# Reading an antibody interface on ribonuclease Sa

The target is guanyl-specific ribonuclease Sa: DVSGTVCLSALPPEATDTLNLIASDGPFPYSQDGVVFQNRESVLPTQSYGYYHEYTVITPGARTRGTRRIITGEATQEDYYTGDHYATFSLIDQTC

The starting binder is an antibody Fv: VH: EVQLVQSGAEVKKPGSSVKVSCKASGGTFSNHAISWVRQAPGQGLEWMGVILPGFGITNYAQKFQGRVTITADESTSTAYMELSSLRSEDTAVYYCARSYYSPLTLAYWGQGTLVTVSS VL: NFMLTQPHSVSESPGKTVTISCTRSSGGIIGYDVQWYQQRPGSAPTTVIYEGDFRASGVPDRFSGSIDSSSNSASLTISGLKTEDEADYYCQSGEGKKIILVFGGGTKLTVL

Predicted starting complex, target first:
């Protein structure tokens, strides 16, 4: 289940960087950026395979991709943020 | 609680084909990529290919291109790997494995299916 | 095209710490996730580490993964070695644009 909505301004600034890269279709820092997100635990609404794609939100200083991601859906402004490696998601409100 | 149960061991003649099944139970099937990985006696793991169920989209390792066909049946939650033009060096244990969050990471492995190719 | 190179074998005494390396032949390791699998004799592999440093469910804390960009390698570290850790260990990575998986050659861990 989605845990509600979060203002973009309340997220780490790297989330904005990721949204900008998504809008420009890269270049992305990780080979995994843009791959299909499989929604393994059905935390996001059930959709067909290929509906969701995942992107890394950089954690400064981390040696791995860390826990922060943005997941895109196919609808307009359908972007979800997770800070806990897919355990919970919030819908991103880019207007605040 | 996700389980992948594979079909039983097979003995095949050179030049024939084998089709190994991999039935998923205890979880959803259609939203998770399934890879096939083989292991010849005394050797390491060798990735053969992947299927994205629901789309029927596959990708195969170059070594097996033209000989392997991976399919899935969503109604029975079963993936299949068919390897044709068998040779003695195809003797191996064949595993299916289901992905984690992305198709590049394997989470659950089947028990393996021994395929022996001998004349 | 890249390869993952692992030492053929490593050994260490119970209670000690062992590190198994996995070196990527081309392209920076940072840009790619690395998984680790354990395979005991006669058994199917099981997943130990995924995405560089996450432990799979049920895997003890003494197993850890790490990435070192300067050596272009990933490592599996097992502390407090137990005789039950004796197994083959495989690293694995892949290419995200096409779904292509690549395994390292495997490392036999002997606990003596």

The site consists mostly of target loops. VH faces the target's Gln38, Arg40, Glu41 and Tyr49, while VL faces Ser31, Gln32 and a basic patch around Arg65 and Arg69. Both chains reach target His85. Binder residues carry a VH or VL label, and numbering runs sequentially along each chain.

All structures and outcomes here are computed from models of the interface, and none is measured. Each candidate is built on the best design so far, the template, and compared with it.

## The light-chain loops and CDR-H1

What happens with VL Y32Q + G96R? The pair is predicted to impair binding severely. In the template, VL Tyr32 rests against target Ser31, and the backbone of VL Gly96 hydrogen-bonds to the same serine. The candidate cannot be placed reliably on the target, so its contacts are unknown, and neither substitution can take the blame alone.

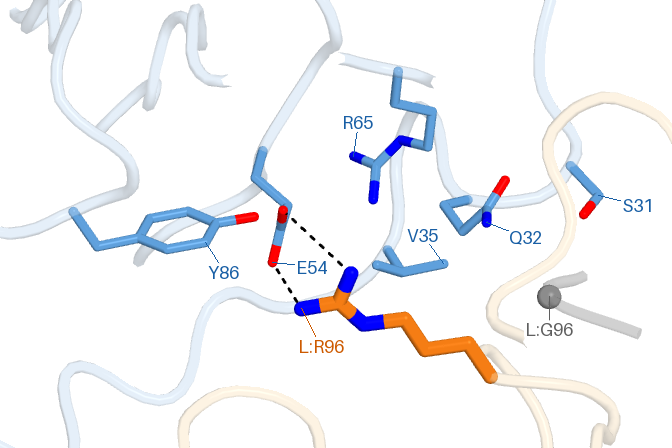
VL G96R near target Ser31, Gln32 and Arg65, with the old side chain gray, the new one orange and target residues blue. Dashes in these pictures mark polar contacts in a single prediction; only those that persist from model to model count as bonds in the text.

How does a smaller side chain fare in VH H32S? It is predicted to improve binding, and this candidate becomes the template. VH His32 only grazes target Gln38, Arg40 and Tyr49, whereas serine settles against Arg40. Nearby, VH Asn31 gains contact with Arg40 and VH Tyr100 gains a hydrogen bond to target Glu41, although VH Tyr101 and Tyr108 let go of Arg40. Removing the ring may give the arginine room to sit more favorably.

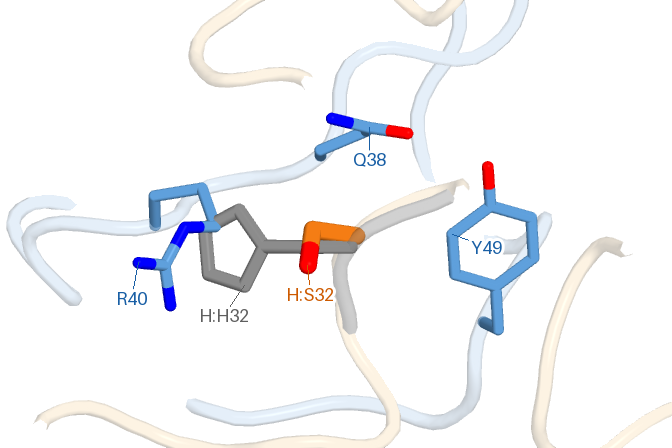
VH H32S beside target Gln38, Arg40 and Tyr49.

Can arginine stand in for tyrosine in VL Y32R? The prediction is greatly impaired binding. VL Tyr32 lies against target Ser31, but the arginine version yields no dependable model of the complex. A flexible, positive side chain may be a poor replacement for a flat ring near the target's basic patch, though there are no new contacts to confirm this.

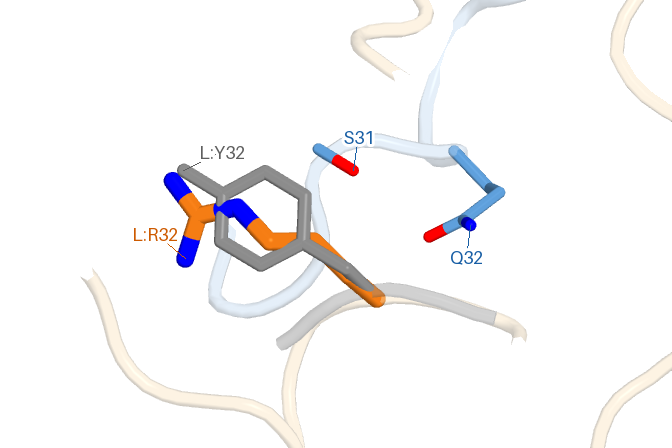
VL Y32R beside target Ser31 and Gln32.

What does one methyl group do in VL G52A? Binding is predicted to improve, and the alanine is carried forward. VL Gly52 scarcely reaches target Thr64, while alanine packs against it. With no other contact changing, the likely explanation is that the methyl fills a small gap beside the threonine.

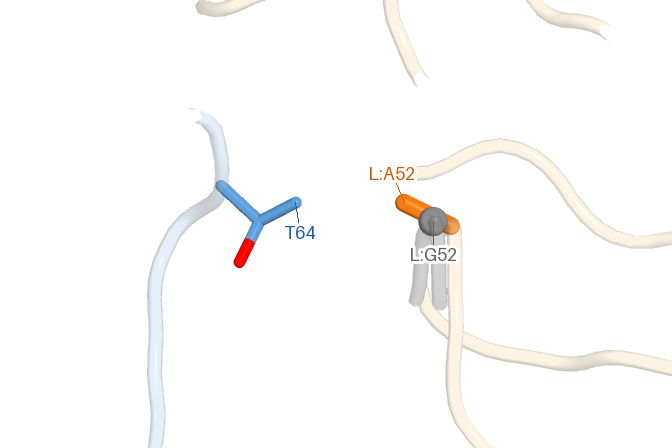
VL G52A beside target Thr64.

Would a different ring serve, as in VL Y32H? This substitution is predicted to impair binding, so the tyrosine stays. Histidine still lies against target Ser31, and elsewhere VH Asn31 loses a hydrogen bond to target Arg40. The local contacts do not explain the result, although a smaller, more polar ring may cover the serine less well.

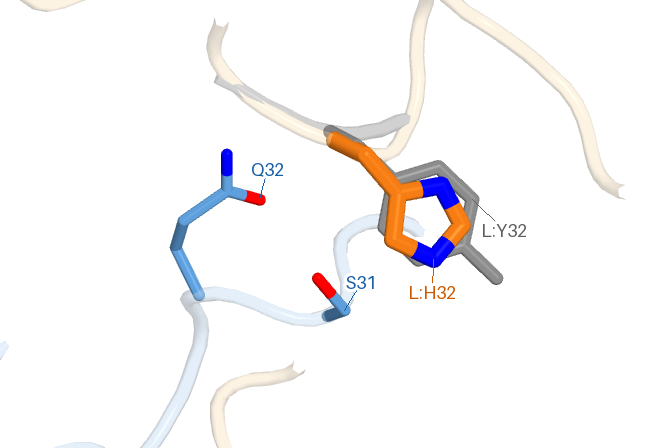
VL Y32H beside target Ser31 and Gln32.

## CDR-H3, CDR-L1 and their neighbors

What follows from the extra bulk of VH L104Y? It is predicted to impair binding sharply. In this template VH Leu104 only brushes target Gln32 and Val35. Tyrosine makes firmer contact with Val35, but VL Asp33 loses its hydrogen bond to Gln32, and VL Gly96 loses its bond to target Ser31. Despite some new contacts from CDR-L1, the ring appears to unsettle the neighboring light-chain interface.

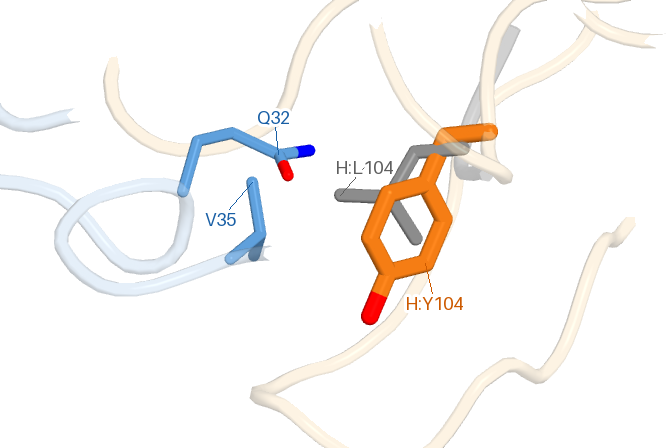
VH L104Y beside target Gln32 and Val35.

And what of VH I57T + VL G31F? Together they are predicted to improve binding, and both enter the template. VH position 57 has no lasting target contact before or after. VL Phe31 keeps the glycine's backbone hydrogen bond with target Ser31 and adds a ring against target Pro29 and Tyr30, good partners for an aromatic face. Elsewhere, VH Ser32 gains a hydrogen bond to target Arg40, and VH Leu104 closes on target Gln32. The ring is a plausible source of the gain, but neither substitution is tested alone.

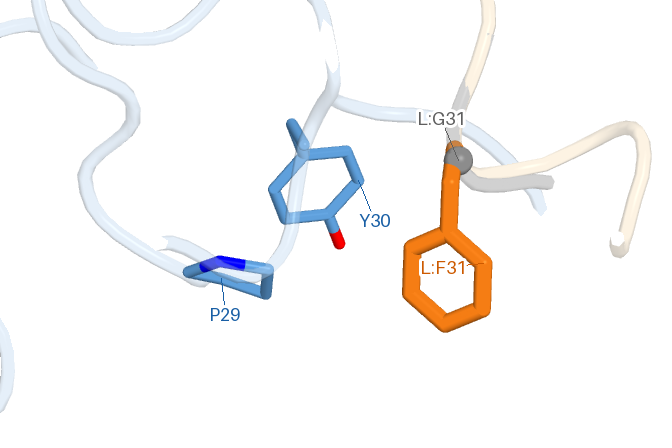
VL G31F beside target Pro29 and Tyr30.

Does the hydroxyl removed by VH Y100F matter? Predicted binding is essentially unchanged, and the template keeps tyrosine. Phenylalanine gives up the hydrogen bond to target Glu41, yet retains the backbone bond to target Gln38 and the packing against Arg40 and Glu41. The ring and backbone seem to do most of the work, perhaps because water can replace the hydroxyl as a partner for the glutamate.

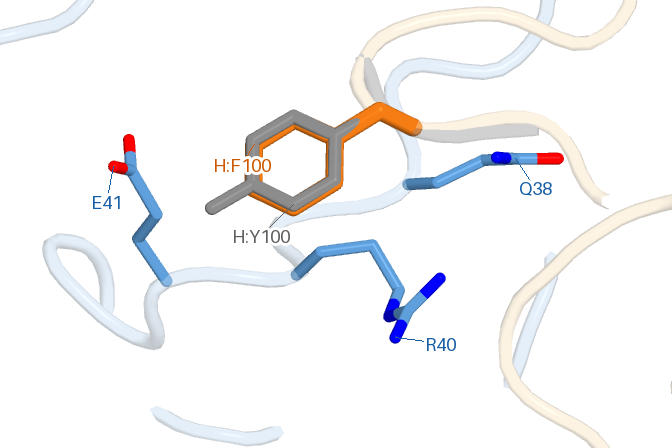
VH Y100F beside target Gln38, Arg40 and Glu41.

## Around target Gln32, Arg65 and His85

How does the interface respond to the charge changes in VH G26R + VL D33N? They are predicted to impair binding heavily. VH Gly26 skims target Arg40, and its replacement finds no stable partner. VL Asp33 forms a salt bridge with target Arg65 and a hydrogen bond with target Gln32; asparagine loses both while staying against Gln32. Each substitution makes the binder more positive opposite an arginine-rich site, so both may contribute.

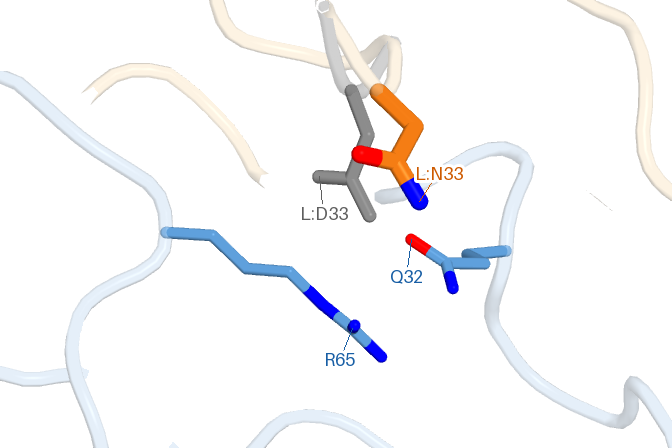
VL D33N beside target Gln32 and Arg65.

What if that aspartate alone changes, in VL D33S? Impaired binding is predicted. Serine still touches target Gln32, but the hydrogen bond to it and the salt bridge to target Arg65 disappear. VL Glu51 also ends up near the like-charged target Glu54. This isolated change suggests that a small polar group cannot do the carboxylate's job.

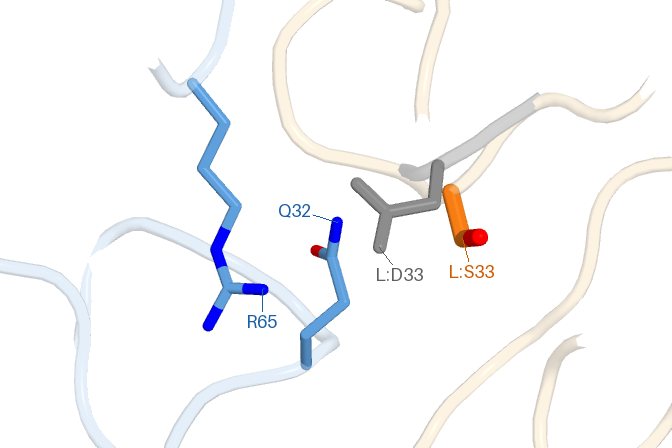
VL D33S beside target Gln32 and Arg65.

How do two glutamines fare in VH L104Q + VL Y32Q? The combination is predicted to impair binding by a wide margin. VH Gln104 hardly meets target Gln32, against which leucine packs. VL Gln32 hydrogen-bonds to target Ser31 in place of the tyrosine's ring contact. The new bond apparently fails to repay the lost packing, though the cost cannot be divided between the substitutions.

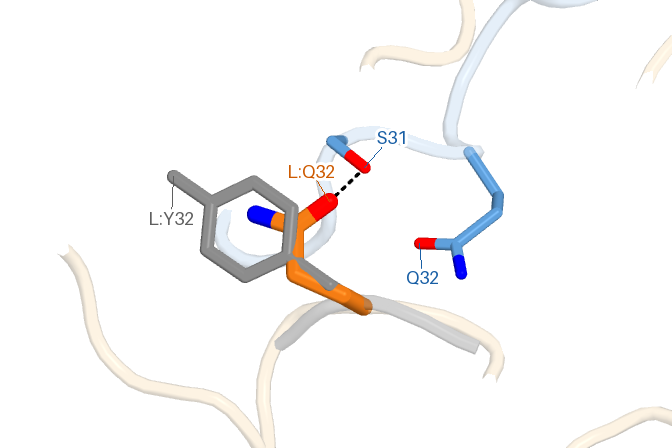
VL Y32Q beside target Ser31 and Gln32.

What comes of exchanging a ring for an amide in VL F54N? The models predict strongly impaired binding. VL Phe54 spans target Thr67 and His85, while asparagine reaches only His85. Farther away, VH Asn31 and Ser32 lose their hold on target Arg40. A broad nonpolar face probably covers this patch in a way that a short amide cannot.

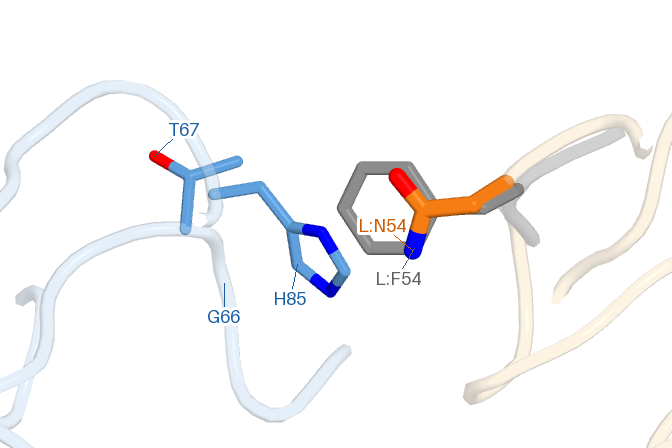
VL F54N beside target Gly66, Thr67 and His85.

Could histidine take the aspartate's place, in VL D33H? It is predicted to impair binding drastically. No trustworthy arrangement of the complex emerges, so we can reason only from the template, where VL Asp33 engages target Gln32 and Arg65. Histidine is bulkier and lacks the negative charge, a lack it shares with asparagine and serine.

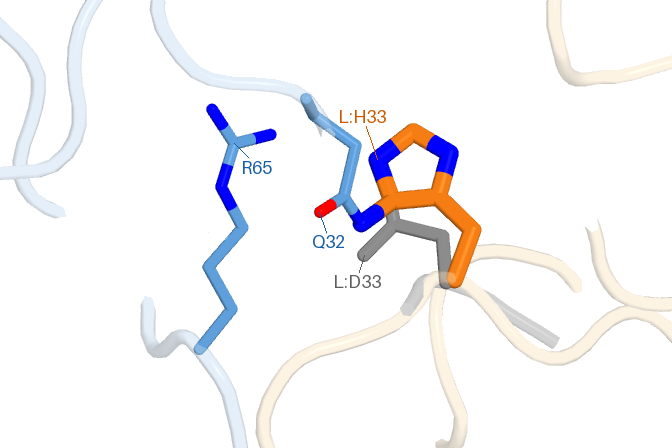
VL D33H beside target Gln32 and Arg65.

## The loops facing target Ser31 and Val35

What is the effect of VH S102R + VL F31I? This pair is predicted to impair binding severely, again without a reliable bound structure. In the template, VH Ser102 lightly touches target Val35, Val36, Gln38 and Glu54, and VL Phe31 covers target Pro29 and Tyr30. Arginine may be too large for its surroundings, and isoleucine may fit less well than the ring, but the candidate cannot separate these possibilities.

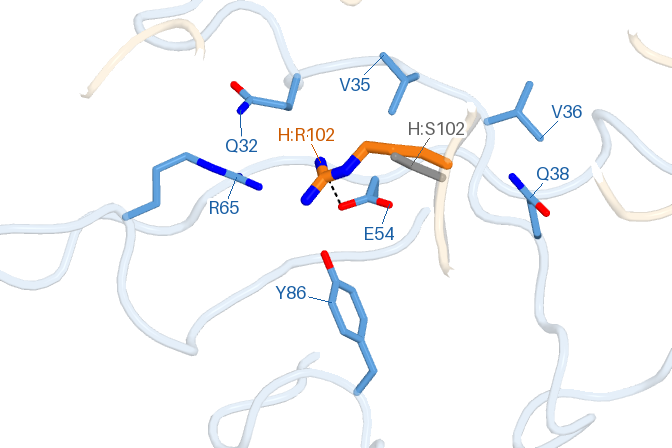
VH S102R among target Val35, Val36, Gln38 and Glu54.

Does a ring without a hydroxyl behave differently, in VH L104F? It too is predicted to impair binding greatly. Phenylalanine keeps leucine's contact with target Gln32 and adds Val35, but VH Tyr101 comes away from target Phe37, and VH Ser32 from target Arg40. Both aromatic replacements gain contact locally and lose it elsewhere, which suggests that they are too bulky here.

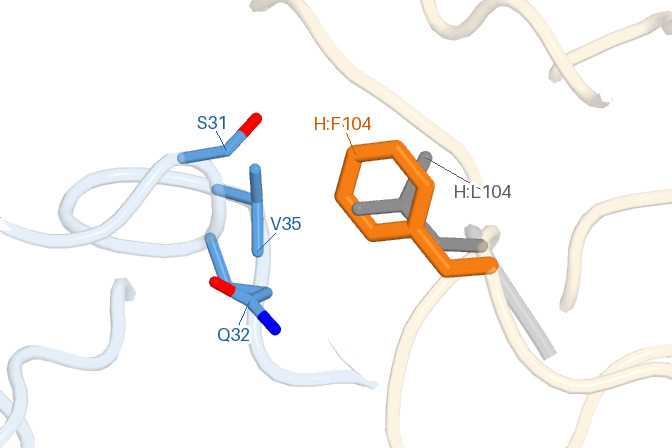
VH L104F beside target Ser31, Gln32 and Val35.

What does a small polar side chain do in VL G94S? Binding is predicted to improve, and the serine joins the template. Glycine and serine alike make only glancing contact with target Ser31. Elsewhere, VH Pro53 replaces VH Phe55 against target Tyr49, and VH Asn31 and Ser32 no longer pack against target Arg40. These contacts do not explain the gain; an effect on loop shape is one possibility.

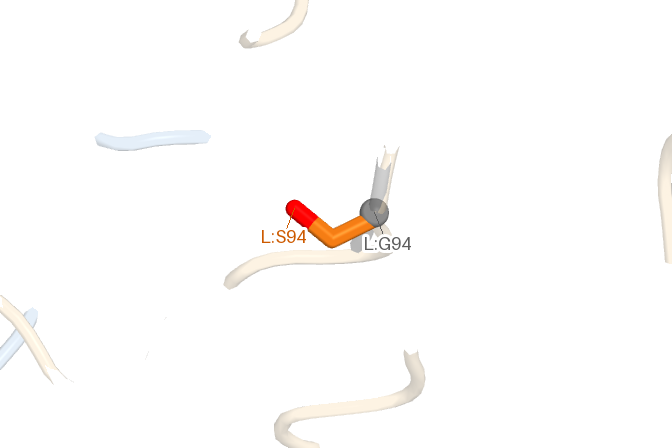
VL G94S, with no target residue close enough to be drawn.

## The interface as a whole

The best design carries VH H32S + I57T and VL G31F + G52A + G94S, which together are predicted to improve binding greatly over the start. Its interface is modelled with confidence.

Its sequence is: VH: EVQLVQSGAEVKKPGSSVKVSCKASGGTFSNSAISWVRQAPGQGLEWMGVILPGFGTTNYAQKFQGRVTITADESTSTAYMELSSLRSEDTAVYYCARSYYSPLTLAYWGQGTLVTVSS VL: NFMLTQPHSVSESPGKTVTISCTRSSGGIIFYDVQWYQQRPGSAPTTVIYEADFRASGVPDRFSGSIDSSSNSASLTISGLKTEDEADYYCQSSEGKKIILVFGGGTKLTVL

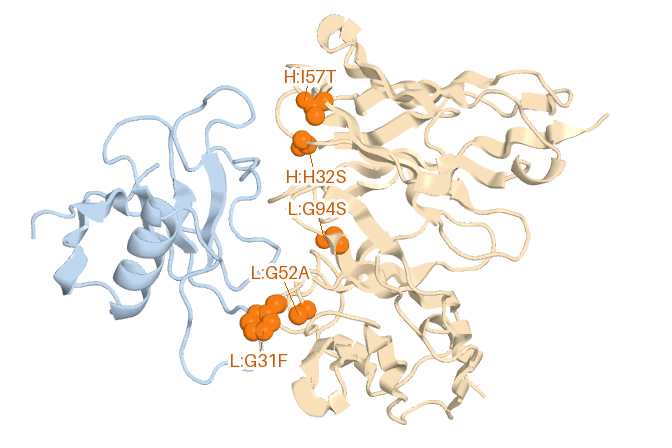
The whole complex, with the target pale blue, the binder pale orange and side chains that differ from the start as orange spheres.

So what does this target want? The predictions favor an aromatic core in CDR-H3, where VH Tyr100 and Tyr101 bond through their backbones to target Gln38 and pack around Glu41. The hydroxyl of VH Tyr100 appears dispensable, while VH Tyr101 is untested. They also favor VL Tyr32 against target Ser31, VL Phe54 across Thr67 and His85, and probably VL Phe31 on Pro29 and Tyr30.

Opposite the basic patch, the models favor acids. VL Glu51, never varied, pairs with target Arg65 and Arg69. Every candidate that replaces VL Asp33 fares worse, although its salt bridge is not evident in the best design's model.

Small side chains are preferred at VH 32 (serine), VL 52 (alanine) and VL 94 (serine), and a medium-sized aliphatic one at VH 104 (leucine). The predictions argue against aromatic bulk at VH 104, removing the charge at VL 33, and exchanging VL Tyr32 or Phe54 for more polar side chains.